Researcher: The target is the prophage repressor CohE from Moraxellaceae, possibly just one domain of it.

Target sequence: MKSIAEIRLENVERLMRETGLDRAEFAAAFDTTYNMFSQYFSTGKSRKVIGDKKARAIEKAYKKPENWLDNEHSEIGQIADEGDNFKIMPKGNVRQLPVLNYVQAGKFCEYHEDAIADEYLTIEGDYGDNAYIVIIEGKSMEPDFYAGEMVIVDPDLQPNPSDFVIALSHNDKKTTFKKYRPKGFDENGVEYYQLVPSNPDYPIIDSRHEPFSICAVAVERKQKLR

Starting binder: QEIDQYQLAQLIEQVYAEIRKLRRRQRENRRRRRSRRSRRLQRRLNRLIRRLKRILHRLFDAKNNEERQEAKAEFDEVLGQ

Computed backbone of the complex, before any changes:
Amino acid sequence: MKSIAEIRLENVERLMRETGLDRAEFAAAFDTTYNMFSQYFSTGKSRKVIGDKKARAIEKAYKKPENWLDNEHSEIGQIADEGDNFKIMPKGNVRQLPVLNYVQAGKFCEYHEDAIADEYLTIEGDYGDNAYIVIIEGKSMEPDFYAGEMVIVDPDLQPNPSDFVIALSHNDKKTTFKKYRPKGFDENGVEYYQLVPSNPDYPIIDSRHEPFSICAVAVERKQKLR
Amino acid sequence: QEIDQYQLAQLIEQVYAEIRKLRRRQRENRRRRRSRRSRRLQRRLNRLIRRLKRILHRLFDAKNNEERQEAKAEFDEVLGQ
């Protein structure tokens, strides 16, 4: 169980990483000398704890809500970016999931390399080892999904009928997000599938005319109401 | 004999399906008590998955039927193991 002093110190380290400031620069914002601030990180008898008054000063200097320093924050950068002070969820199965755009998702699908993304989201949940996040693009899945929504997908799941999937077209290497509909076998004994948009203004994609691969299966959506 | 565009897509999907099966076995194996047998299985699964990934790359990059047939033959060899 972490003490309030340990929580405060962890959050100070988080703030220094976010701002890129060293100890002297960081401490100057709340009128604290380098020497006094460094005592919070000391090991041994000279170590000081961050008291209540100092904690409130740090929060004010870095524009955090009151008591932000006293609460554990998940490693989810998205919650920190929203600036809210909702109760911190207990630590559990915390993951850093890469956020991929459709081009990156298509390359990961085609080459099956480790996902290296420009952005990661820290999120609590039990996800497969290769799970990643895709931000929905376009209108073809309205009204089920709108552009900008985040969907967690798993490339290691076998698709089931009616799953939502990331698919890669073989002809143009474009990536899409659609509902998966298996259809049986064609006259040559080749199994074929359809990708079904939620939006009726968009066409159903049939693998007999547009061959594609199923890259990943959607397992969770994150919807921000505000 | 010849692997056309649609048979190629089917083959690629079969390779993905096999990778998914092996990844599921890896996850199940990690949930078990660690042992010498469990570690040997994990290493074997890793080797098979790496080989399947190479086959996948060859199928996506194949420029002619000969390359498609070579990749298919390697896939068939993996399935026989």
């Amino acid at each position: 169980m972490k003490s309030i002093a340990e929580i405060r110190l962890e959050n100070v380290e988080r703030l220094m990483r976010e701002t890129g400031l060293d100890r002297a620069e960081f401490a100057a914002a709340f009128d604290t000398t380098y020497n006094m601030f460094s005592q919070y990180f000391s090991t041994g008898k000279s170590r000081k704890v961050i008291g209540d008054k100092k904690a409130r000063a740090i929060e004010k200097a870095y524009k955090k809500p009151e008591n932000w320093l006293d609460n554990e924050h998940s490693e989810i950068g998205q919650i920190a970016d929203e600036g809210d002070n909702f109760k911190i969820m207990p630590k559990g199965n915390v993951r850093q999931l890469p956020v991929l755009n459709y081009v990156q998702a298509g390359k990961f699908c085609e080459y099956h390399e480790d996902a290296i993304a420009d952005e990661y989201l820290t999120i609590e949940g039990d996800y497969g080892d290769n799970a990643y996040i895709v931000i929905i693009e376009g209108k073809s899945m309205e009204p089920d999904f709108y552009a900008g929504e985040m969907v967690i997908v798993d490339p290691d799941l076998q698709p089931n009928p009616s799953d939502f999937v990331i698919a890669l077209s073989h002809n143009d290497k474009k990536t899409t997000f659609k509902k998966y509909r298996p259809k049986g076998f064609d006259e040559n004994g080749v199994e074929y599938y359809q990708l079904v948009p939620s939006n009726p203004d968009y066409p159903i994609i049939d693998s007999r005319h547009e061959p594609f691969s199923i890259c990943a299966v959607a397992v969770e959506r994150k919807q921000k109401l505000r | 004999q010849e692997i056309d565009q649609y048979q190629l897509a089917q083959l690629i999907e079969q390779v993905y399906a096999e990778i998914r099966k092996l990844r599921r076995r890896q996850r199940e194996n990690r949930r078990r008590r660690r042992s010498r047998r469990s570690r040997r299985l994990q290493r074997r699964l890793n080797r098979l998955i790496r080989r399947l990934k190479r086959i996948l790359h060859r199928l996506f990059d194949a420029k002619n039927n000969e390359e498609r047939q070579e990749a298919k033959a390697e896939f068939d060899e993996v399935l026989g193991q």

Modeller: All structures and effects here are computed, with each effect judged from a prediction of the interface and nothing measured in a lab.

Researcher: The first candidate changes the binder from A to S at position 17, in helix 1. The alanine's backbone forms a hydrogen bond with the target's Q158. What does serine do?

Modeller: Computed binding goes up, and this becomes the reference. S17 keeps the backbone bond to Q158, while the binder shifts its pose. In helix 2, L56 leaves the target's H112, F60 leaves the target's L168, and D61 is no longer close to the target's E110. Separating those negative charges may help, though the contact at position 17 doesn't itself explain the gain.

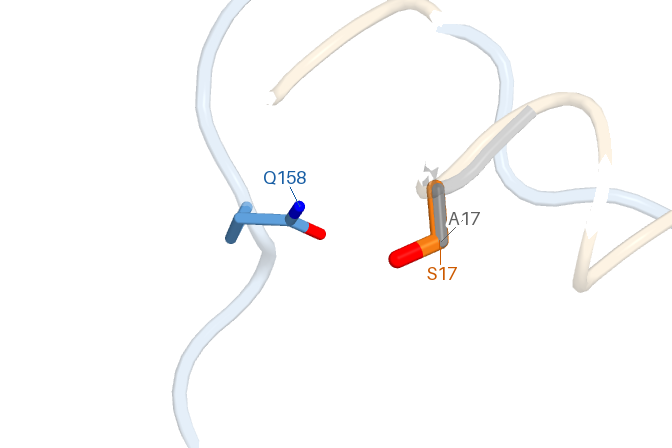
A to S at binder position 17 beside the target's Q158, with the old side chain gray, the new one orange and target residues blue. These views use one predicted model apiece and draw its polar contacts as dashes; the text follows the consensus of the predictions, so the two can differ.

Researcher: What about Y to R at position 16? This helix 1 tyrosine lies against the target's C109 and S213 and hydrogen-bonds to the backbone of C109.

Modeller: The candidate is predicted to bind far worse, and it can't be placed reliably on the target. A flexible, charged chain is probably a poor substitute for the broad, rigid ring. Y16 stays.

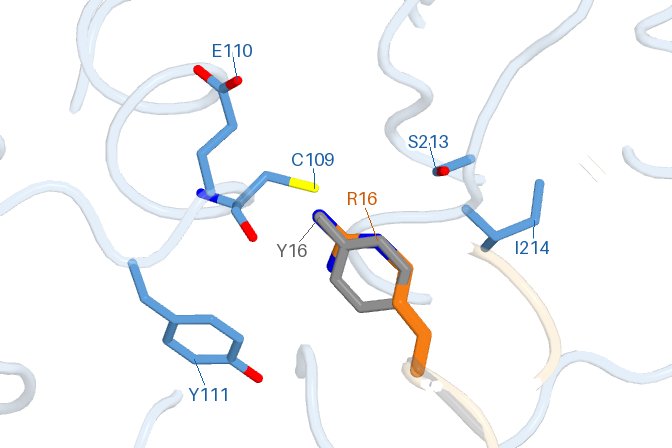
Y to R at binder position 16, with the target's C109, Y111, S213 and I214.

Researcher: Take R to E at position 20, a turn further along. The arginine rests against the target's D156 and Q158, with hydrogen bonds to Q158 and the backbone of I214.

Modeller: Predicted affinity falls sharply, and no dependable pose emerges. Arginine can donate hydrogen bonds to backbone oxygens, which a charged glutamate side chain cannot. The edit would also put a negative charge beside the target's D156. The reference keeps R20.

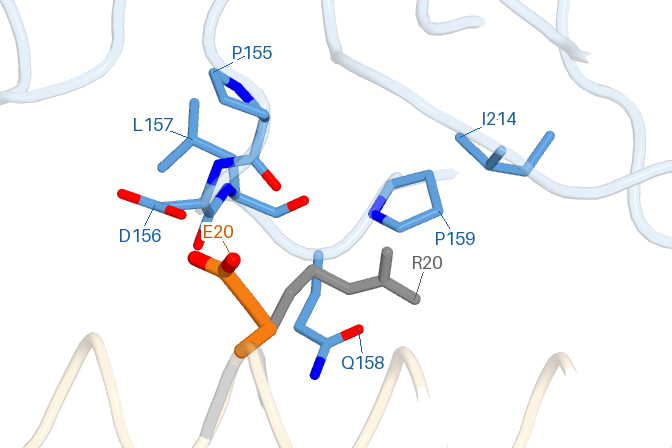
R to E at binder position 20, with the target's D156, L157, Q158 and I214.

Researcher: And I to E at position 19, where the helix 1 isoleucine touches the target's Y111?

Modeller: That is predicted to be very damaging, so it is dropped. The binder's placement becomes uncertain. The likely cost is replacing a nonpolar contact against an aromatic ring with a charge that prefers water, again near the target's D156.

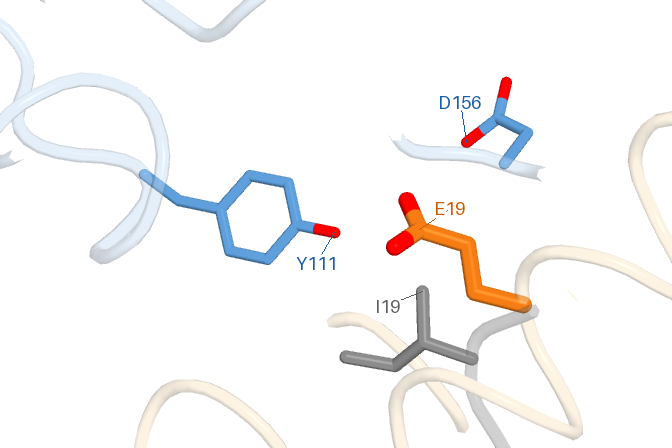
I to E at binder position 19, with the target's Y111 and D156.

Researcher: Now R to W at position 31 together with K to E at position 53. R31, in helix 1, has no consistent partner on the target. K53, in helix 2, lies against the target's Y111.

Modeller: Computed binding goes down steeply, without a trustworthy pose, and neither edit is kept. Both remove positive charge from a binder facing several acidic target residues, which could matter. Since they come together, the loss can't be assigned to either.

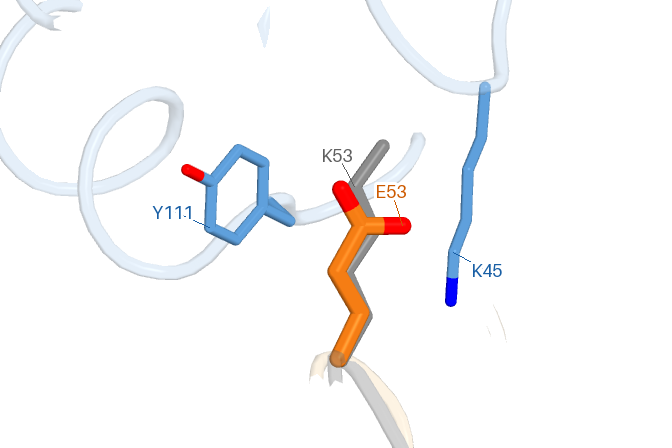
K to E at binder position 53, with the target's K45 and Y111.

Researcher: How does A to S at position 9 fare? The alanine, early in helix 1, only grazes the target's H170 and P211.

Modeller: It is predicted to diminish binding greatly, so A9 remains. Yet S9 sits against both residues and hydrogen-bonds to H170. The pose shifts, with the binder's E13 gaining a hydrogen bond to the target's S213 and the binder's Y6 losing contact with the target's R208. These contacts don't explain so large a loss, and they show that added hydrogen bonds need not improve a prediction.

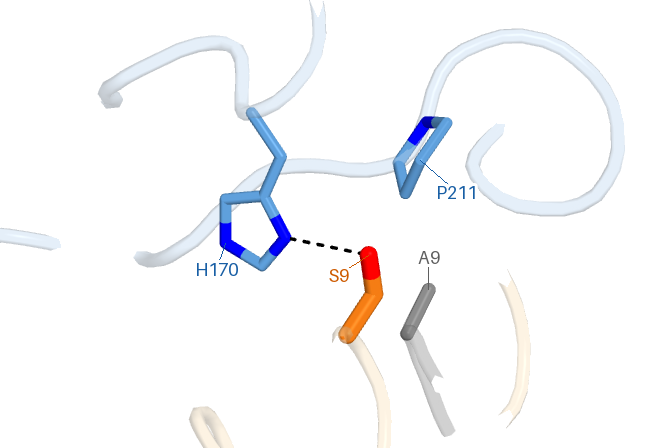
A to S at binder position 9, with the target's H170 and P211.

Researcher: Consider R to S at position 20 with R to N at position 23. Both helix 1 arginines touch the target's D156, and R20 also has its bonds to the target's Q158 and I214.

Modeller: The pair is predicted to bind much worse and has no reliable placement. Both arginines stay. Short, neutral side chains presumably lack the reach and charge to engage this loop. No negative charge is added here, so repulsion isn't needed for a large loss, although the two edits can't be separated.

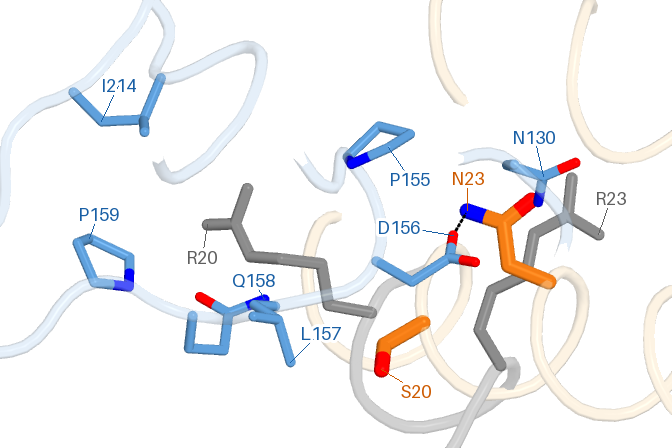
R to S at binder position 20 and R to N at position 23, with the target's D156, Q158 and I214.

Researcher: What of S to L at position 17 with R to D at position 23? S17 has the backbone bond to the target's Q158, and R23 lies against the target's D156.

Modeller: Predicted affinity falls a long way, the pose is left unresolved, and the reference is unchanged. Aspartate would face a like charge at D156, while leucine might crowd a spot where only small residues have been seen to fit. Either or both could be responsible.

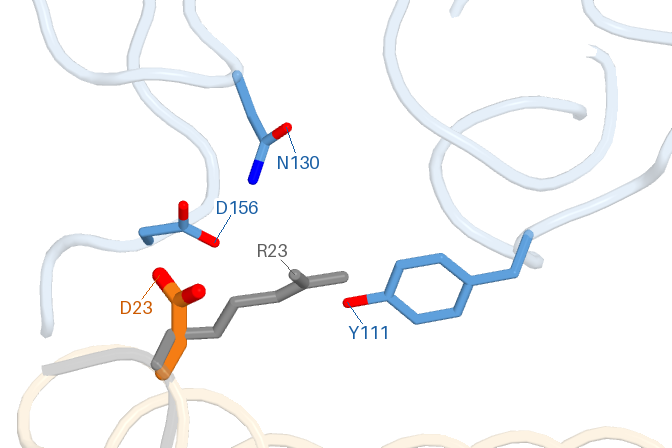
R to D at binder position 23, with the target's Y111, N130 and D156.

Researcher: Then Q to N at position 10. This helix 1 glutamine contacts the target's V190.

Modeller: The edit is predicted to be advantageous and joins S17 in the reference. N10 still touches V190 and adds a hydrogen bond to the backbone of the target's E191. Being one carbon shorter may put its amide at a better distance from that strand. The gain comes even though the binder's Y16 no longer leans on the target's C109 and its R20 loses the hydrogen bond to the target's Q158.

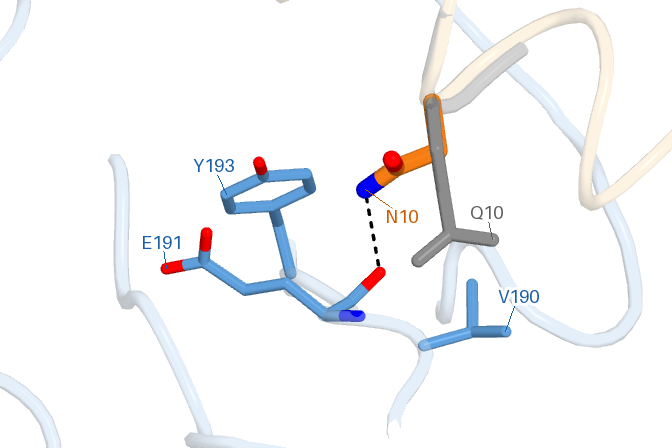
Q to N at binder position 10, with the target's V190, E191 and Y193.

Researcher: In helix 2, what happens with H to Y at position 57? The histidine sits against the target's Y111.

Modeller: Computed binding goes down by a wide margin, and H57 is retained. The pose shifts, and Y57 ends up against the target's P90 instead. The larger ring may not fit where histidine meets Y111.

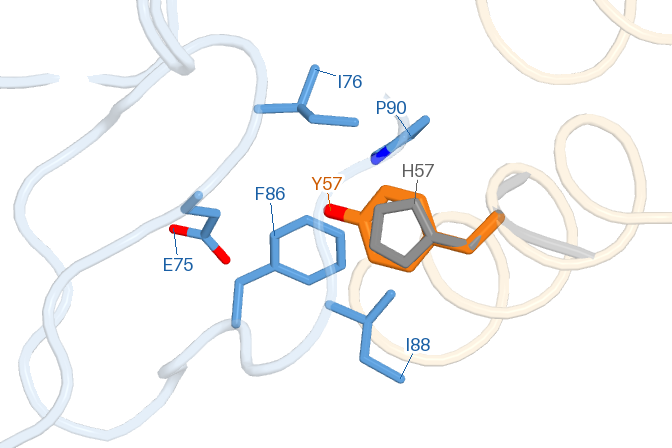
H to Y at binder position 57, with the target's F86, I88 and P90.

Researcher: Y to R at position 16 comes up again, now with N10 present. In this reference the tyrosine touches the target's H112 and S213 and bonds to the backbone of C109.

Modeller: Again the candidate is predicted to bind far worse, and the tyrosine stays. This time there is a pose to inspect. R16 hydrogen-bonds to the target's H112 and to the backbones of C109, I214 and C215, while the binder's Y6 loses contact with the target's D186. Both results suggest that the ring's packing matters here and that polar bonds don't make up for it.

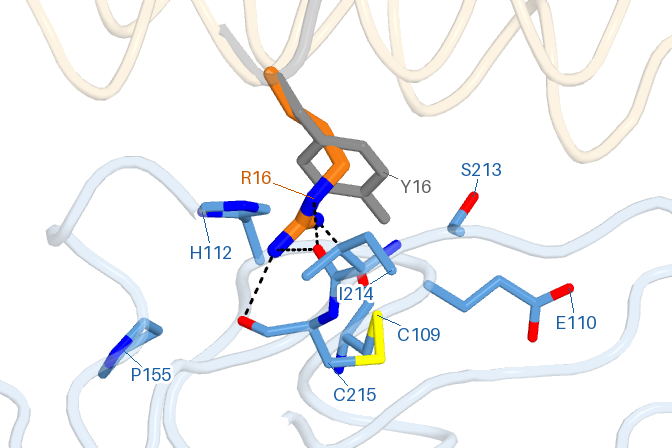
Y to R at binder position 16, with the target's C109, H112, I214 and C215.

Researcher: Suppose we combine K to W at position 53 with L to V at position 56. In the current reference, K53 rests on the target's H112, and its helix 2 neighbour L56 just brushes it.

Modeller: Together they are predicted to boost binding, and both enter the reference. W53 lies against H112, and V56 lightly touches the target's E110. The binder's Y16 and F60 regain their packing against the target's C109 and L168 respectively, while its Y6 and I12 ease away from the target's D186 and H170. Tryptophan may offer H112 a broader surface, and valine may let the helix settle closer, but neither edit is tested alone.

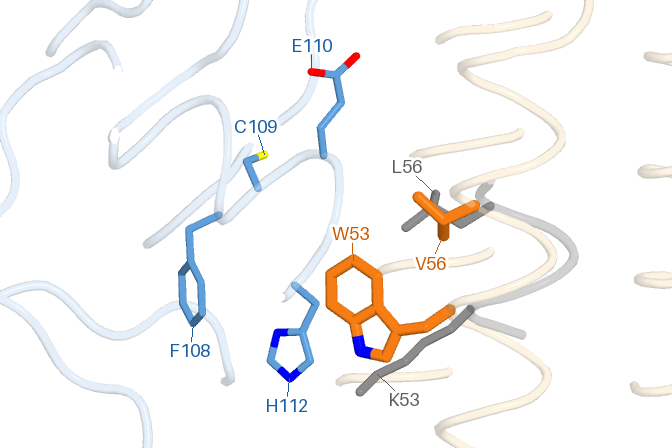
K to W at binder position 53 and L to V at position 56, with the target's C109, E110 and H112.

Researcher: How about F to M at position 60? This helix 2 phenylalanine nestles against the target's E110, L168 and H170.

Modeller: Predicted affinity falls heavily, so F60 is kept. M60 still meets E110 and H170 but not L168, and a salt bridge between the binder's R24 and the target's E25 disappears. A slender, flexible chain probably fills this space less well than a ring. The L168 contact is unlikely to be the whole story, since the first candidate improves while losing it.

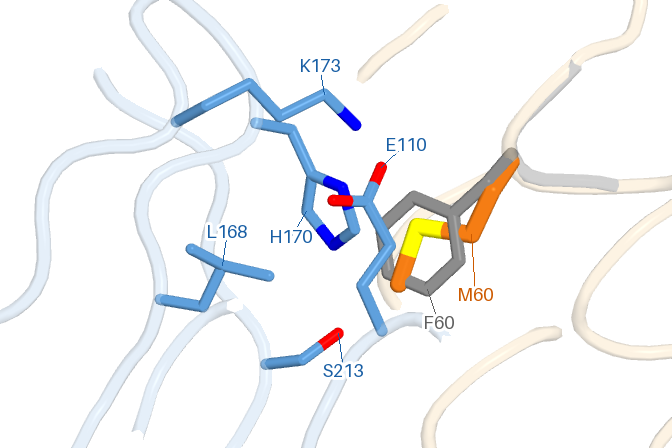
F to M at binder position 60, with the target's E110, L168 and H170.

Researcher: And H to F at position 57, where the histidine still contacts the target's Y111?

Modeller: This is predicted to be severely damaging, with no clear placement for the binder, and it is set aside. Phenylalanine lacks tyrosine's hydroxyl, so that group can't account for both losses. The position seems to favor histidine's smaller ring or its polar nitrogens.

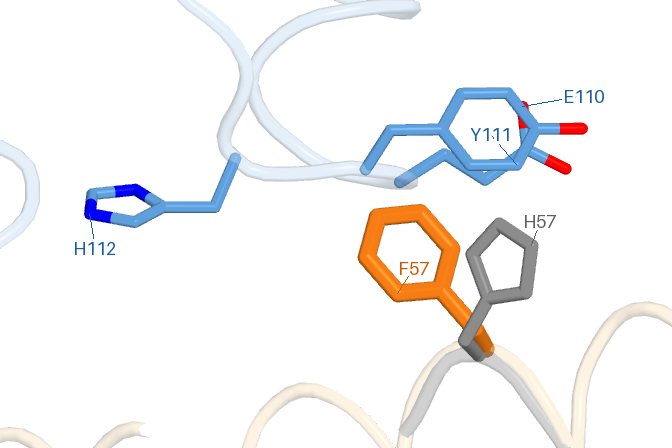
H to F at binder position 57, with the target's E110, Y111 and H112.

Researcher: Take I to F at position 12 with E to F at position 13, both in helix 1. I12 makes only glancing contact with the target's H170 and S213. E13 lies against the target's I214 and hydrogen-bonds to its backbone.

Modeller: Computed binding goes down drastically, no pose can be trusted, and neither edit is adopted. Phenylalanine can't make the glutamate's hydrogen bond, and adjacent bulky rings may crowd the target's strand. Their separate effects are unknown.

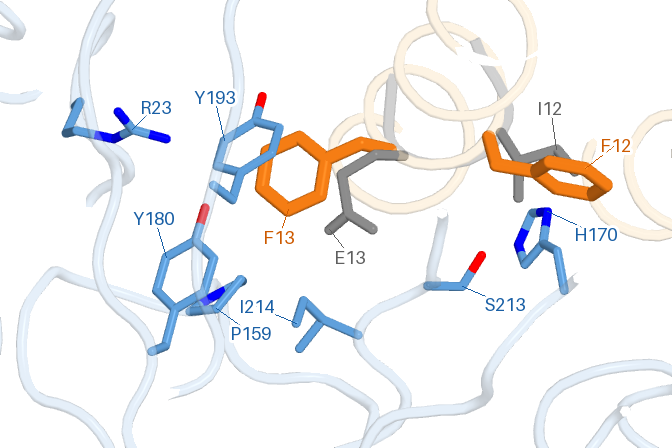
I to F at binder position 12 and E to F at position 13, with the target's H170, Y193, S213 and I214.

Researcher: Which design comes out best overall?

Modeller: The one carrying N10, S17, W53 and V56. It is predicted to bind far better than the starting binder, and its interface is modelled with confidence.

Final sequence: QEIDQYQLANLIEQVYSEIRKLRRRQRENRRRRRSRRSRRLQRRLNRLIRRLWRIVHRLFDAKNNEERQEAKAEFDEVLGQ

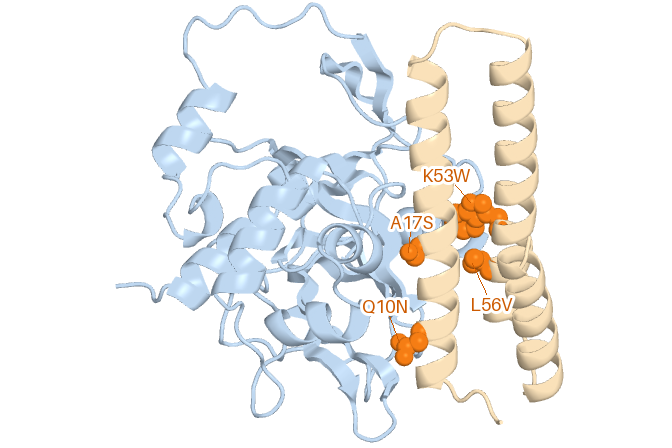
The final complex, with the target pale blue, the binder pale orange and the side chains that differ from the start as orange spheres.

Researcher: So what does this target want from a binder?

Modeller: The predictions favor a first helix that follows the target's strands and loops with well-placed polar groups. Position 10 suits a short amide that reaches the backbone of the target's E191, and E13 bonds to the backbone of the target's I214. Position 9 favors alanine over serine, whereas 17 favors serine, which in the final model bonds to the target's D22. Position 16 wants its tyrosine against the target's C109 and S213, and 19 prefers a nonpolar side chain to an acidic one. Y6, never edited, contacts the target around V190 and R208.

Further along, long, positive side chains meet acidic patches. The binder's R20 engages the target's loop from D156 to P159 and the backbone of I214. Its K21, R23, R24 and R30 form salt bridges with the target's D22, D156, E25 and D129 respectively, though of these four only R23 is edited, and never alone.

On helix 2 the predictions favor particular rings: tryptophan at 53 against the target's H112, accompanied by valine at 56, histidine at 57 against the target's Y111, and phenylalanine at 60 against the target's E110, L168 and H170. They argue against acidic residues near the target's D156, larger rings at 57, paired phenylalanines at 12 and 13, and flexible chains in place of the rings at 16 and 60, even when the swap at 16 brings extra hydrogen bonds.